Shaping a nanobody against a Dokdonella hemerythrin domain protein

The starting design is a nanobody of 117 residues, modelled with its three CDR loops against a hemerythrin HHE cation binding domain-containing protein from Dokdonella. Every structure and outcome here comes from computer prediction, with nothing measured in an assay.

Target sequence: MAGKADAGEAHDVHAAFDWSAPWRHDPGLIEELRRANRGLMMSYSVALHAGRRGSFEAAALAISRCVRQLHEVQRTEALRLYPTIARRLADDVEGAATVTSLRREANALARHFMRLVEGLFSRGRPGMPPAALVDEARAVLQRYLDEKESRLYRFYALTAPADSDAA

Starting design: QVQLQESGGGLVQPGGSLRLSCAASGSVAGANRMGWYRQAPGKQRELVAAIKRSGRANYADSVKGRFTISRDNAKNTVYLQMNSLKPEDTAVYYCTAITYRDIRRYWGQGTQVTVSS

Structure prediction before any mutation:
Amino acid sequence: MAGKADAGEAHDVHAAFDWSAPWRHDPGLIEELRRANRGLMMSYSVALHAGRRGSFEAAALAISRCVRQLHEVQRTEALRLYPTIARRLADDVEGAATVTSLRREANALARHFMRLVEGLFSRGRPGMPPAALVDEARAVLQRYLDEKESRLYRFYALTAPADSDAA
Amino acid sequence: QVQLQESGGGLVQPGGSLRLSCAASGSVAGANRMGWYRQAPGKQRELVAAIKRSGRANYADSVKGRFTISRDNAKNTVYLQMNSLKPEDTAVYYCTAITYRDIRRYWGQGTQVTVSS
């Protein structure tokens, strides 16, 4: 009996997740996370465009949305991605250590991004921020997303069960 | 350039045995997981067996009890002992390896196994 995923119909990621077997391979999870990551970068871009137009309240709201989206992606990763990888690497000390190191690096980039965007467009940081700050925050966010997608997320496919459709 | 080299394929009668070998070199030496896939004409590539550096192995249901995978970590070589071969085992067998250092899967060029009377 072939398993037929109902990808793309659920709005609540956690409602579709099989909590009885969280280590089970979900072939749609990585694309779901990549889509959410694109939304993060979009929200940051929206904030900058609003700021350039002098719409600082709208810019602040877009930064707040970006931060909430970042936390939601991290929550999805913590509940659905990392427990599955950890189970698959339970008897693989080298793999577990590699994932732990990659997570630490990603968390440091996320914290750095959060520090750079804290209070942008608010009373504490009114108006358009200096170009150097804007560029650094974008570069840090881009690196954060790239490192996750090119390294951490690849462990999910590479450690998948042998009978999975993933290559 | 060639980082996985297979050997041991050939023609064998039903019920016979073959032993495949695959040596890893260069950036693939010390691979965290190694294994074998096979592809018969007109069919999708399928897992046959895989083995971790620890020696823990897993097998496709169709080969359990007949095939044994092993590895020699000092030689960076994985072996597939194939016993009680059937015509259905006829395929190109591909060695594969996964390295966690660069988070990649590597493939060999394949070796033909033909089971025919």
């Amino acid at each position: 009996m072939a398993g037929k995923a109902d990808a793309g119909e659920a709005h609540d990621v956690h409602a579709a997740f099989d909590w009885s077997a969280p280590w089970r391979h979900d072939p749609g999870l990585i694309e779901e996370l990549r889509r959410a990551n694109r939304g993060l970068m979009m929200s940051y871009s929206v904030a900058l465009h609003a700021g350039r137009r002098g719409s600082f309240e709208a810019a602040a709201l877009a930064i707040s949305r970006c931060v909430r989206q970042l936390h939601e992606v991290q929550r999805t990763e913590a509940l659905r991605l990392y427990p599955t990888i950890a189970r698959r690497l339970a008897d693989d000390v080298e793999g577990a250590a590699t994932v732990t190191s990659l997570r630490r690096e990603a968390n440091a980039l996320a914290r750095h991004f959060m520090r750079l965007v804290e209070g942008l467009f608010s009373r504490g940081r009114p108006g358009m921020p200096p170009a150097a700050l804007v560029d650094e925050a974008r570069a840090v966010l881009q690196r954060y997303l790239d490192e996750k997608e090119s390294r951490l997320y690849r462990f999910y496919a590479l450690t998948a069960p042998a009978d999975s459709d993933a290559a | 350039q060639v980082q996985l080299q297979e050997s041991g394929g050939g023609l064998v009668q039903p019920g016979g045995s073959l032993r495949l070998s695959c040596a890893a070199s260069g950036s693939v030496a010390g691979a965290n997981r190694m294994g074998w896939y096979r592809q018969a004409p007109g069919k999708q590539r399928e897992l046959v067996a895989a083995i971790k550096r620890s020696g823990r192995a897993n097998y496709a249901d169709s080969v359990k009890g007949r095939f044994t995978i092993s590895r020699d970590n000092a030689k960076n070589t994985v072996y597939l002992q194939m016993n009680s071969l059937k015509p259905e085992d006829t395929a190109v067998y591909y060695c594969t390896a996964i390295t966690y250092r660069d988070i990649r899967r590597y493939w060999g060029q394949g070796t033909q196994v033909t089971v025919s009377s």

Numbering runs sequentially along each chain, without an antibody scheme, and residues belong to the binder unless marked as the target's.

In CDR1, N32 hydrogen-bonds to target E94 and R33 to the backbone of target R88. In CDR2, K52 and R56 form salt bridges with target D91, and R53 with target E94. In CDR3, I98 rests on target L158, Y100 lies among target L89, D92, E94, G95 and F155, and I103 meets target R151, R154 and F155. Framework L47 touches target A162.

Trial 1. V28 has no steady contact, while R56 pairs with target D91. Does V28->A + R56->S do anything to binding?

Prediction: Yes, it strengthens it, and this variant becomes the current lead. Neither new residue holds a contact, but the binder shifts and K52 settles against target D92. The R56 salt bridge appears dispensable, though the contacts do little to explain the gain.

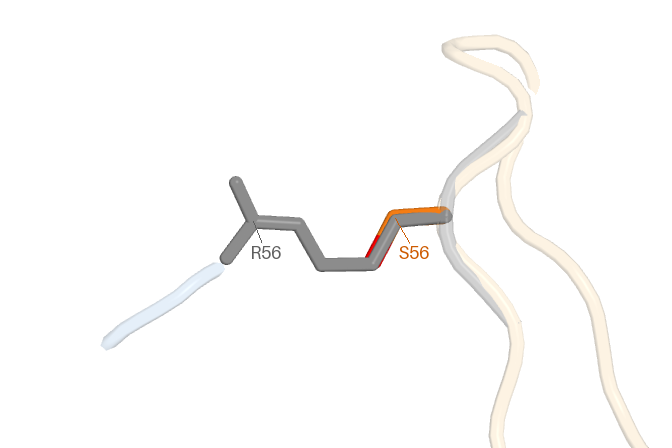
R56->S, with no target residue near enough to draw; close-ups show old side chains in gray, new ones in orange and target residues in blue. The close-ups each come from a single predicted structure, whose polar contacts are dashed; the discussion ignores those that don't recur across predictions.

Trial 2. I51 makes no lasting contact, R53 pairs with target E94, and Y100 hydrogen-bonds to target D92 while touching target E94, G95, T98 and F155. Would switching to I51->L + R53->I + Y100->N improve our hit?

Prediction: No, a large setback. No reliable pose emerges. Isoleucine cannot form the salt bridge and asparagine cannot cover the ring's surface, so either loss could be responsible.

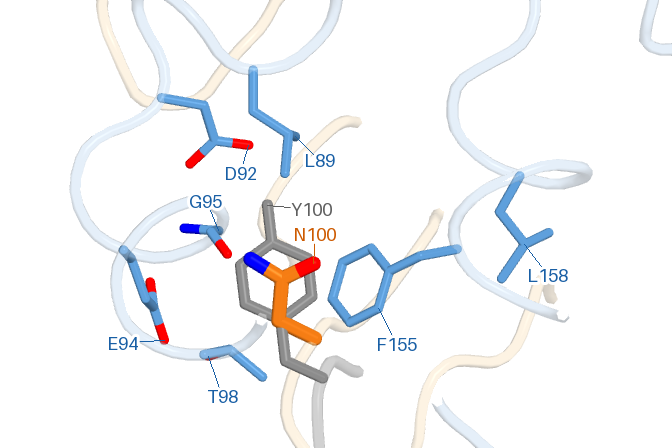
Y100->N near target D92, E94, G95 and F155.

Trial 3. I98 rests on target L158, and R104 grazes target R154 and L158. Would I98->W + R104->W help or hurt the interaction?

Prediction: Hurt, badly. The model cannot place this binder with confidence. Two bulky rings near target L158 may be more than the space allows.

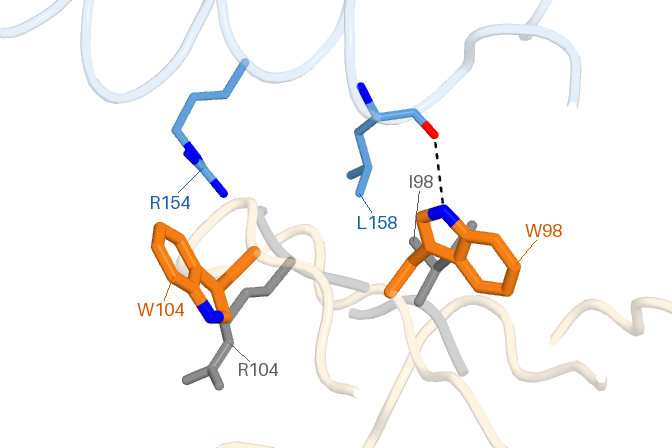
I98->W + R104->W near target R154 and L158.

Trial 4. N58 and Y59 have no steady partners, while Y100 lies between target D92 and F155. After N58->K + Y59->D + Y100->W, how well does this binder bind?

Prediction: Probably about as well as before, so the current lead stays. W100 keeps the hydrogen bond to target D92 and reaches target L89, L158 and T159, while K58 and D59 find no partners. Tryptophan may substitute well because, like tyrosine, it combines a broad ring with a hydrogen-bond donor.

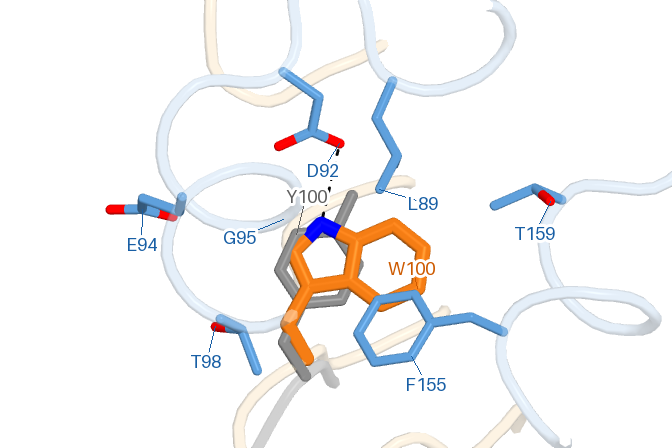
Y100->W among target L89, D92, F155 and T159.

Trial 5. N32 hydrogen-bonds to target E94, and D102 brushes target R154. Does N32->L + D102->E compromise binding?

Prediction: Yes, severely. L32 only skims the target and E102 holds no contact. The binder moves, breaking the salt bridges from R33 to target D92 and K52 to target D91. Leucine cannot hydrogen-bond to the glutamate, which plausibly starts the slippage.

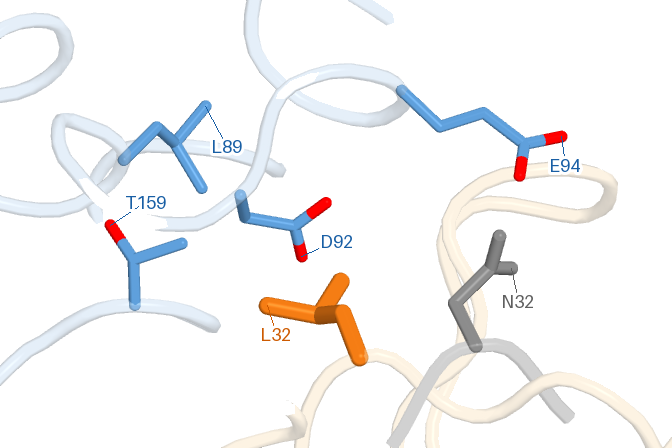
N32->L near target L89, D92, E94 and T159.

Trial 6. N32 bonds to target E94, T99 grazes target L158, and I103 lies against target R151, R154 and F155. Is N32->Y + T99->L + I103->K a tighter or a looser binder?

Prediction: Much looser, with no dependable pose. Lysine would bring positive charge beside two target arginines, and tyrosine may be too large for asparagine's place.

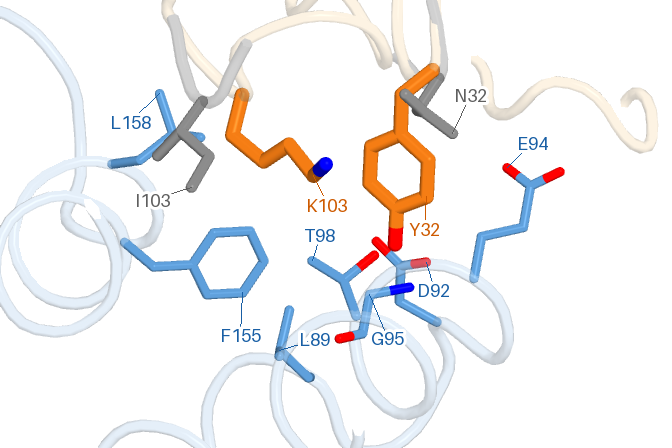
I103->K + N32->Y, with target D92, E94, F155 and L158.

Trial 7. A28 has no steady contact, and I98 touches target L158. Does A28->V + I98->V change binding at all?

Prediction: Not really, it's neutral, and neither substitution is kept. V98 still reaches target L158, suggesting that a smaller hydrophobic side chain suffices. V28 finds no partner, and several polar contacts rearrange elsewhere.

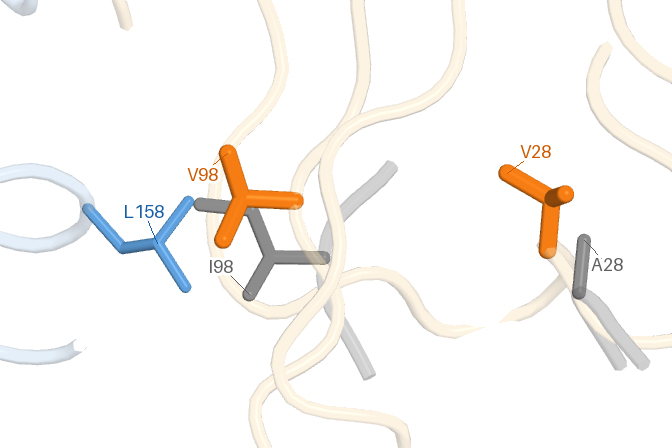
I98->V + A28->V, with target L158.

Trial 8. R33 forms a salt bridge with target D92, N58 has no partner, and T99 brushes target L158. Would R33->V + N58->Y + T99->V improve on the current lead?

Prediction: Yes, an improvement, and all three carry forward. Y58 rests on target F17, V33 grazes it, and V99 holds no contact. In the shifted pose, K52 also touches target F17 and pairs with target D92, while Y37 bonds to the backbone of target A162. Covering the phenylalanine may contribute, but the gain belongs to the set.

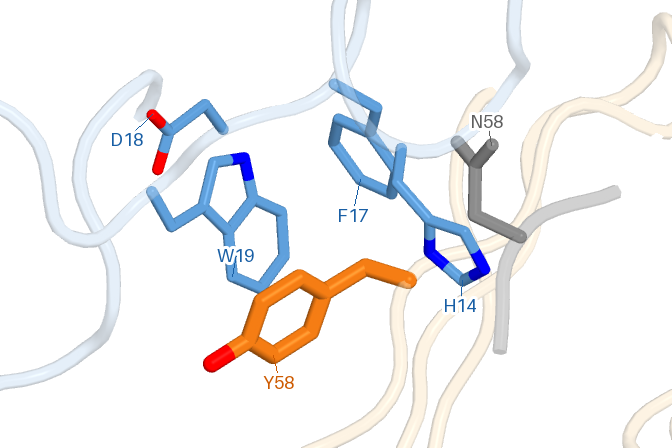
N58->Y near target H14, F17, D18 and W19.

Trial 9. Y58 lies on target F17, while V99 and D102 lack steady contacts. Would Y58->S + V99->N + D102->L help or hurt?

Prediction: Neither, really, so the current lead stands. S58 and K52 both lose target F17, while N99 grazes target L158 and the binder's L102 grazes target R154. This argues against Y58 alone explaining the previous gain.

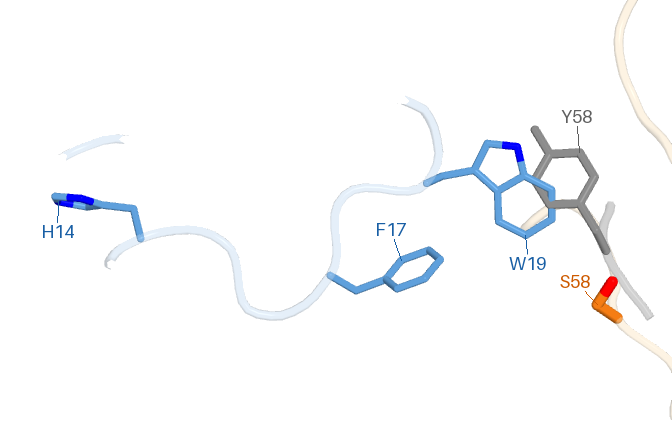
Y58->S near target H14, F17 and W19.

Trial 10. R53 pairs with target E94, and R104 skims target R154 and L158. How well does the binder bind after R53->K + R104->E?

Prediction: Probably about as well as before, and the pair is not adopted. K53 preserves the salt bridge, so either positive side chain seems to serve. E104 gains a bridge to target R154, perhaps offset by Y37 leaving target A162 and Y58 leaving target F17.

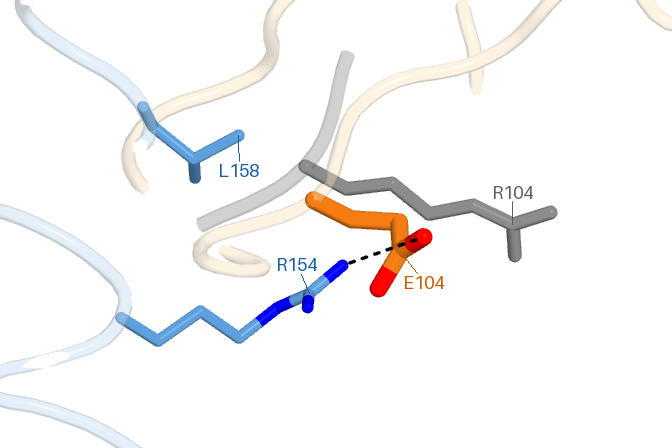
R104->E beside target R154 and L158.

Trial 11. Y100 spans target D92 to F155, D102 has no steady partner, and R104 brushes target R154 and L158. Does Y100->R + D102->Q + R104->W compromise binding?

Prediction: Yes, heavily, and no convincing pose is found. Arginine can donate hydrogen bonds but lacks an aromatic ring. W104 was also in trial 3, so it is another suspect.

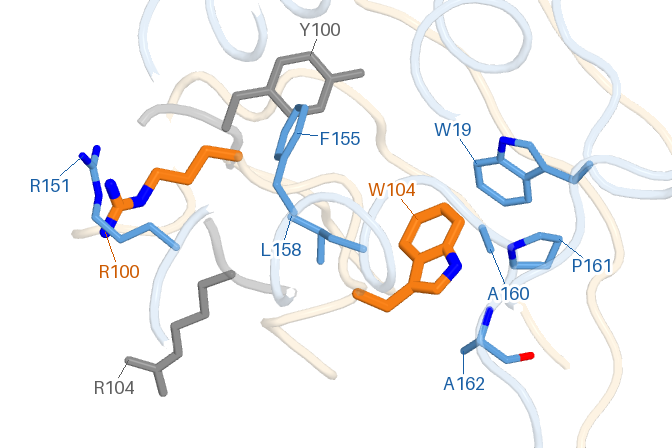
Y100->R + R104->W, with target R151, F155, L158 and A162.

Trial 12. K52 touches target F17 and pairs with target D92, S56 grazes target V13 and F17, and D102 has no steady contact. Is K52->L + S56->L + D102->N tighter or looser?

Prediction: Tighter, making it the current lead. L52 lies against target D92, L56 meets target H11 and D91, and the backbone of N102 hydrogen-bonds to target R154. Close packing may serve here as well as a salt bridge does, though no substitution is tested alone.

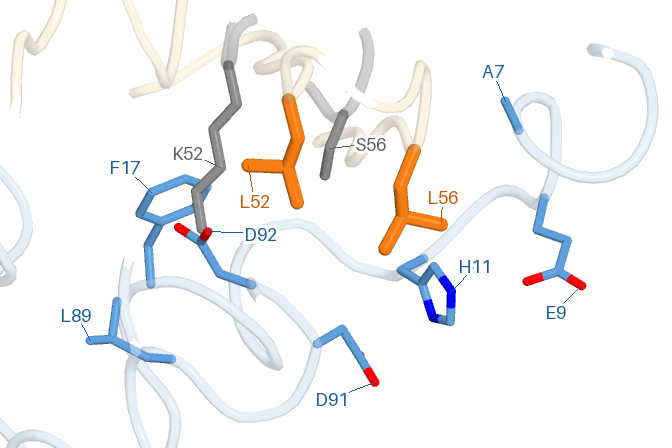
K52->L + S56->L near target H11, F17, D91 and D92.

Trial 13. A57 shares a backbone hydrogen bond with target H11, Y100 bonds to target D92, and R105 rests on target A162. Does A57->Y + Y100->L + R105->Y affect binding?

Prediction: Yes, it weakens it greatly, leaving the pose uncertain. Leucine offers neither tyrosine's ring nor its hydroxyl, and a large residue at 57 could crowd the backbone pairing.

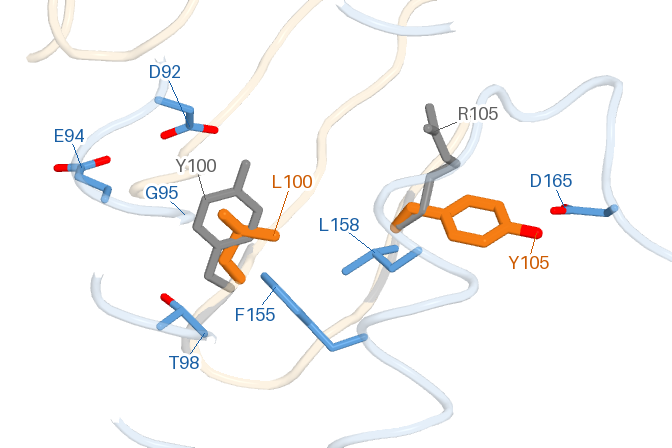
Y100->L + R105->Y, with target D92, E94, F155 and D165.

Trial 14. L52 touches target D92, and R105 touches target A162. Would moving to L52->K + R105->E improve our hit?

Prediction: No, a major setback. K52 now engages target W23, R88 and D91, E105 meets target L158, and Y37 loses target A162. Earlier leads accommodated lysine at 52, which casts suspicion on the charge reversal at 105, although lysine's neighbors have changed since then.

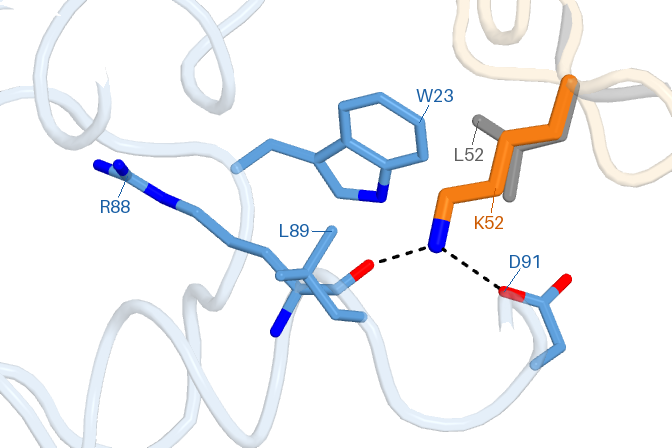
L52->K near target W23, R88, L89 and D91.

Trial 15. R53 pairs with target E94, Y100 bonds to target D92, and I103 touches target L102, R151, R154 and F155. Would R53->P + Y100->F + I103->L help or hurt?

Prediction: Hurt, a great deal, with no trustworthy pose. Proline removes the charge and constrains the loop, phenylalanine lacks the hydroxyl, and leucine branches differently. Their effects cannot be separated.

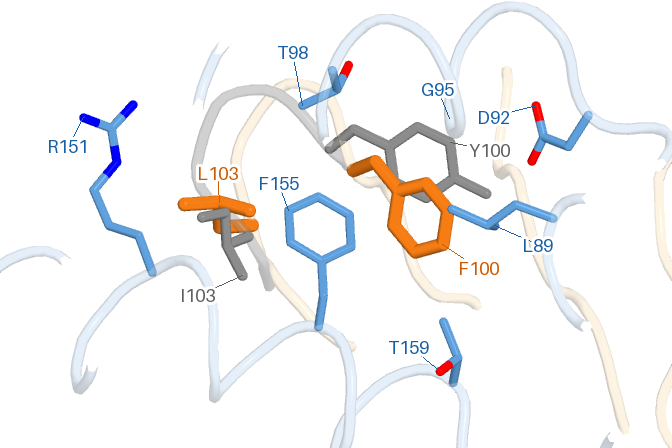
Y100->F + I103->L among target D92, T98, R151 and F155.

Trial 16. A57 pairs with the backbone of target H11, and I98 rests on target L158. After A57->T + I98->M, how well does it bind?

Prediction: Probably about the same, and the current lead is retained. T57 bonds instead to the backbone of target G3, and M98 keeps target L158. Both positions seem to accept modest changes in shape.

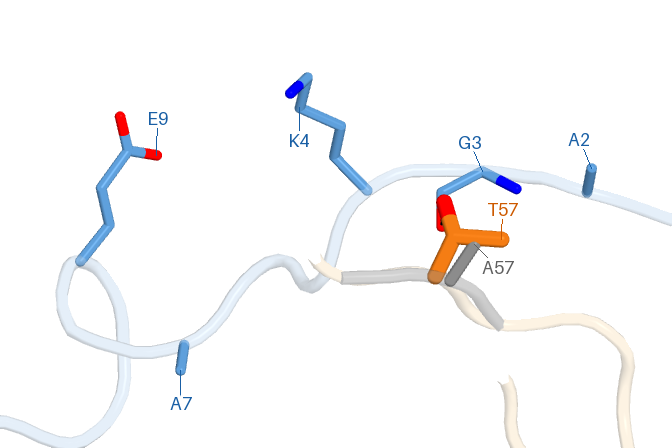
A57->T near target G3, K4, A7 and E9.

Trial 17. L52 lies against target D92, and R53 pairs with target E94. Does L52->S + R53->F compromise binding?

Prediction: Yes, sharply. The binder shifts, and neither new residue holds a contact. Serine is probably too short to reach, and phenylalanine cannot complement the glutamate's charge.

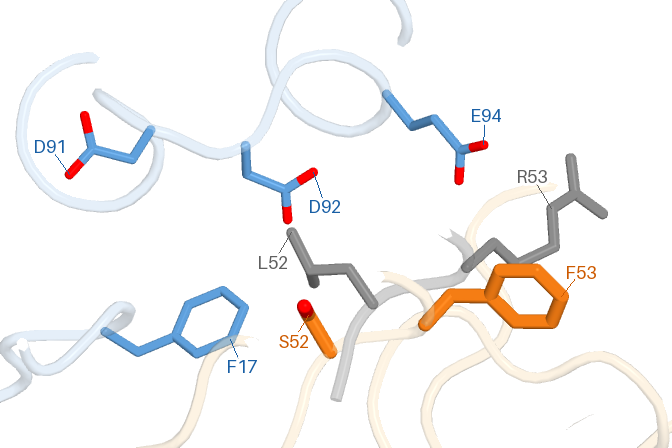
L52->S + R53->F near target F17, D91, D92 and E94.

Trial 18. A50 grazes target F17, R53 pairs with target E94, and A57 bonds to target H11. Is A50->F + R53->Y + A57->K tighter or looser?

Prediction: Far looser. F50 and K57 have no steady partners, and Y53 only brushes target E94. Losing that salt bridge is again a likely cause, possibly compounded by bulk at 50 and 57.

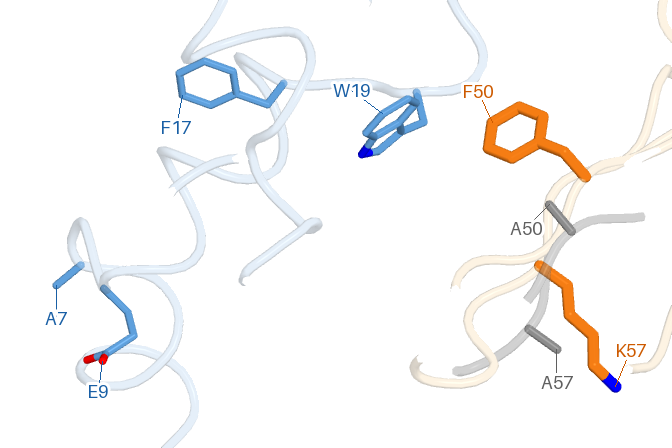
A57->K + A50->F near target A7, E9, F17 and W19.

The best design overall comes from trial 12. It carries V28->A + R33->V + K52->L + R56->L + N58->Y + T99->V + D102->N, and is predicted to bind far better than the start, with a confidently modelled interface.

Final design: QVQLQESGGGLVQPGGSLRLSCAASGSAAGANVMGWYRQAPGKQRELVAAILRSGLAYYADSVKGRFTISRDNAKNTVYLQMNSLKPEDTAVYYCTAIVYRNIRRYWGQGTQVTVSS

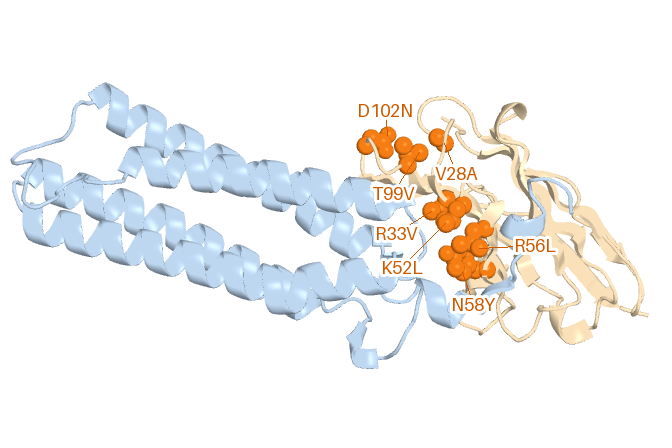
The whole final complex, with the target in pale blue, the binder in pale orange and side chains that differ from the start as orange spheres.

What does this target want from a binder? The predictions favor a large aromatic hydrogen-bond donor at 100, tyrosine or tryptophan, between target D92 and F155. Toward target E94, they favor asparagine at 32 and arginine or lysine at 53. They also favor isoleucine at 103 against target R151, R154 and F155, and a moderately sized hydrophobic residue at 98 on target L158.

Around this core, the best model places leucines at 52 and 56 against target D92 and D91. Residues 57 to 59 run along target A10 to F17, partly through backbone hydrogen bonds, while Y37, R105 and W107 gather on target A162.

The predictions argue against removing the positive charge at 53, losing the ring or donor at 100, and replacing N32 or R105. They also discourage tryptophan at 98 or 104, lysine at 103 and large side chains at 57. Each of these warnings rests on substitutions made in combination, so it remains an inference.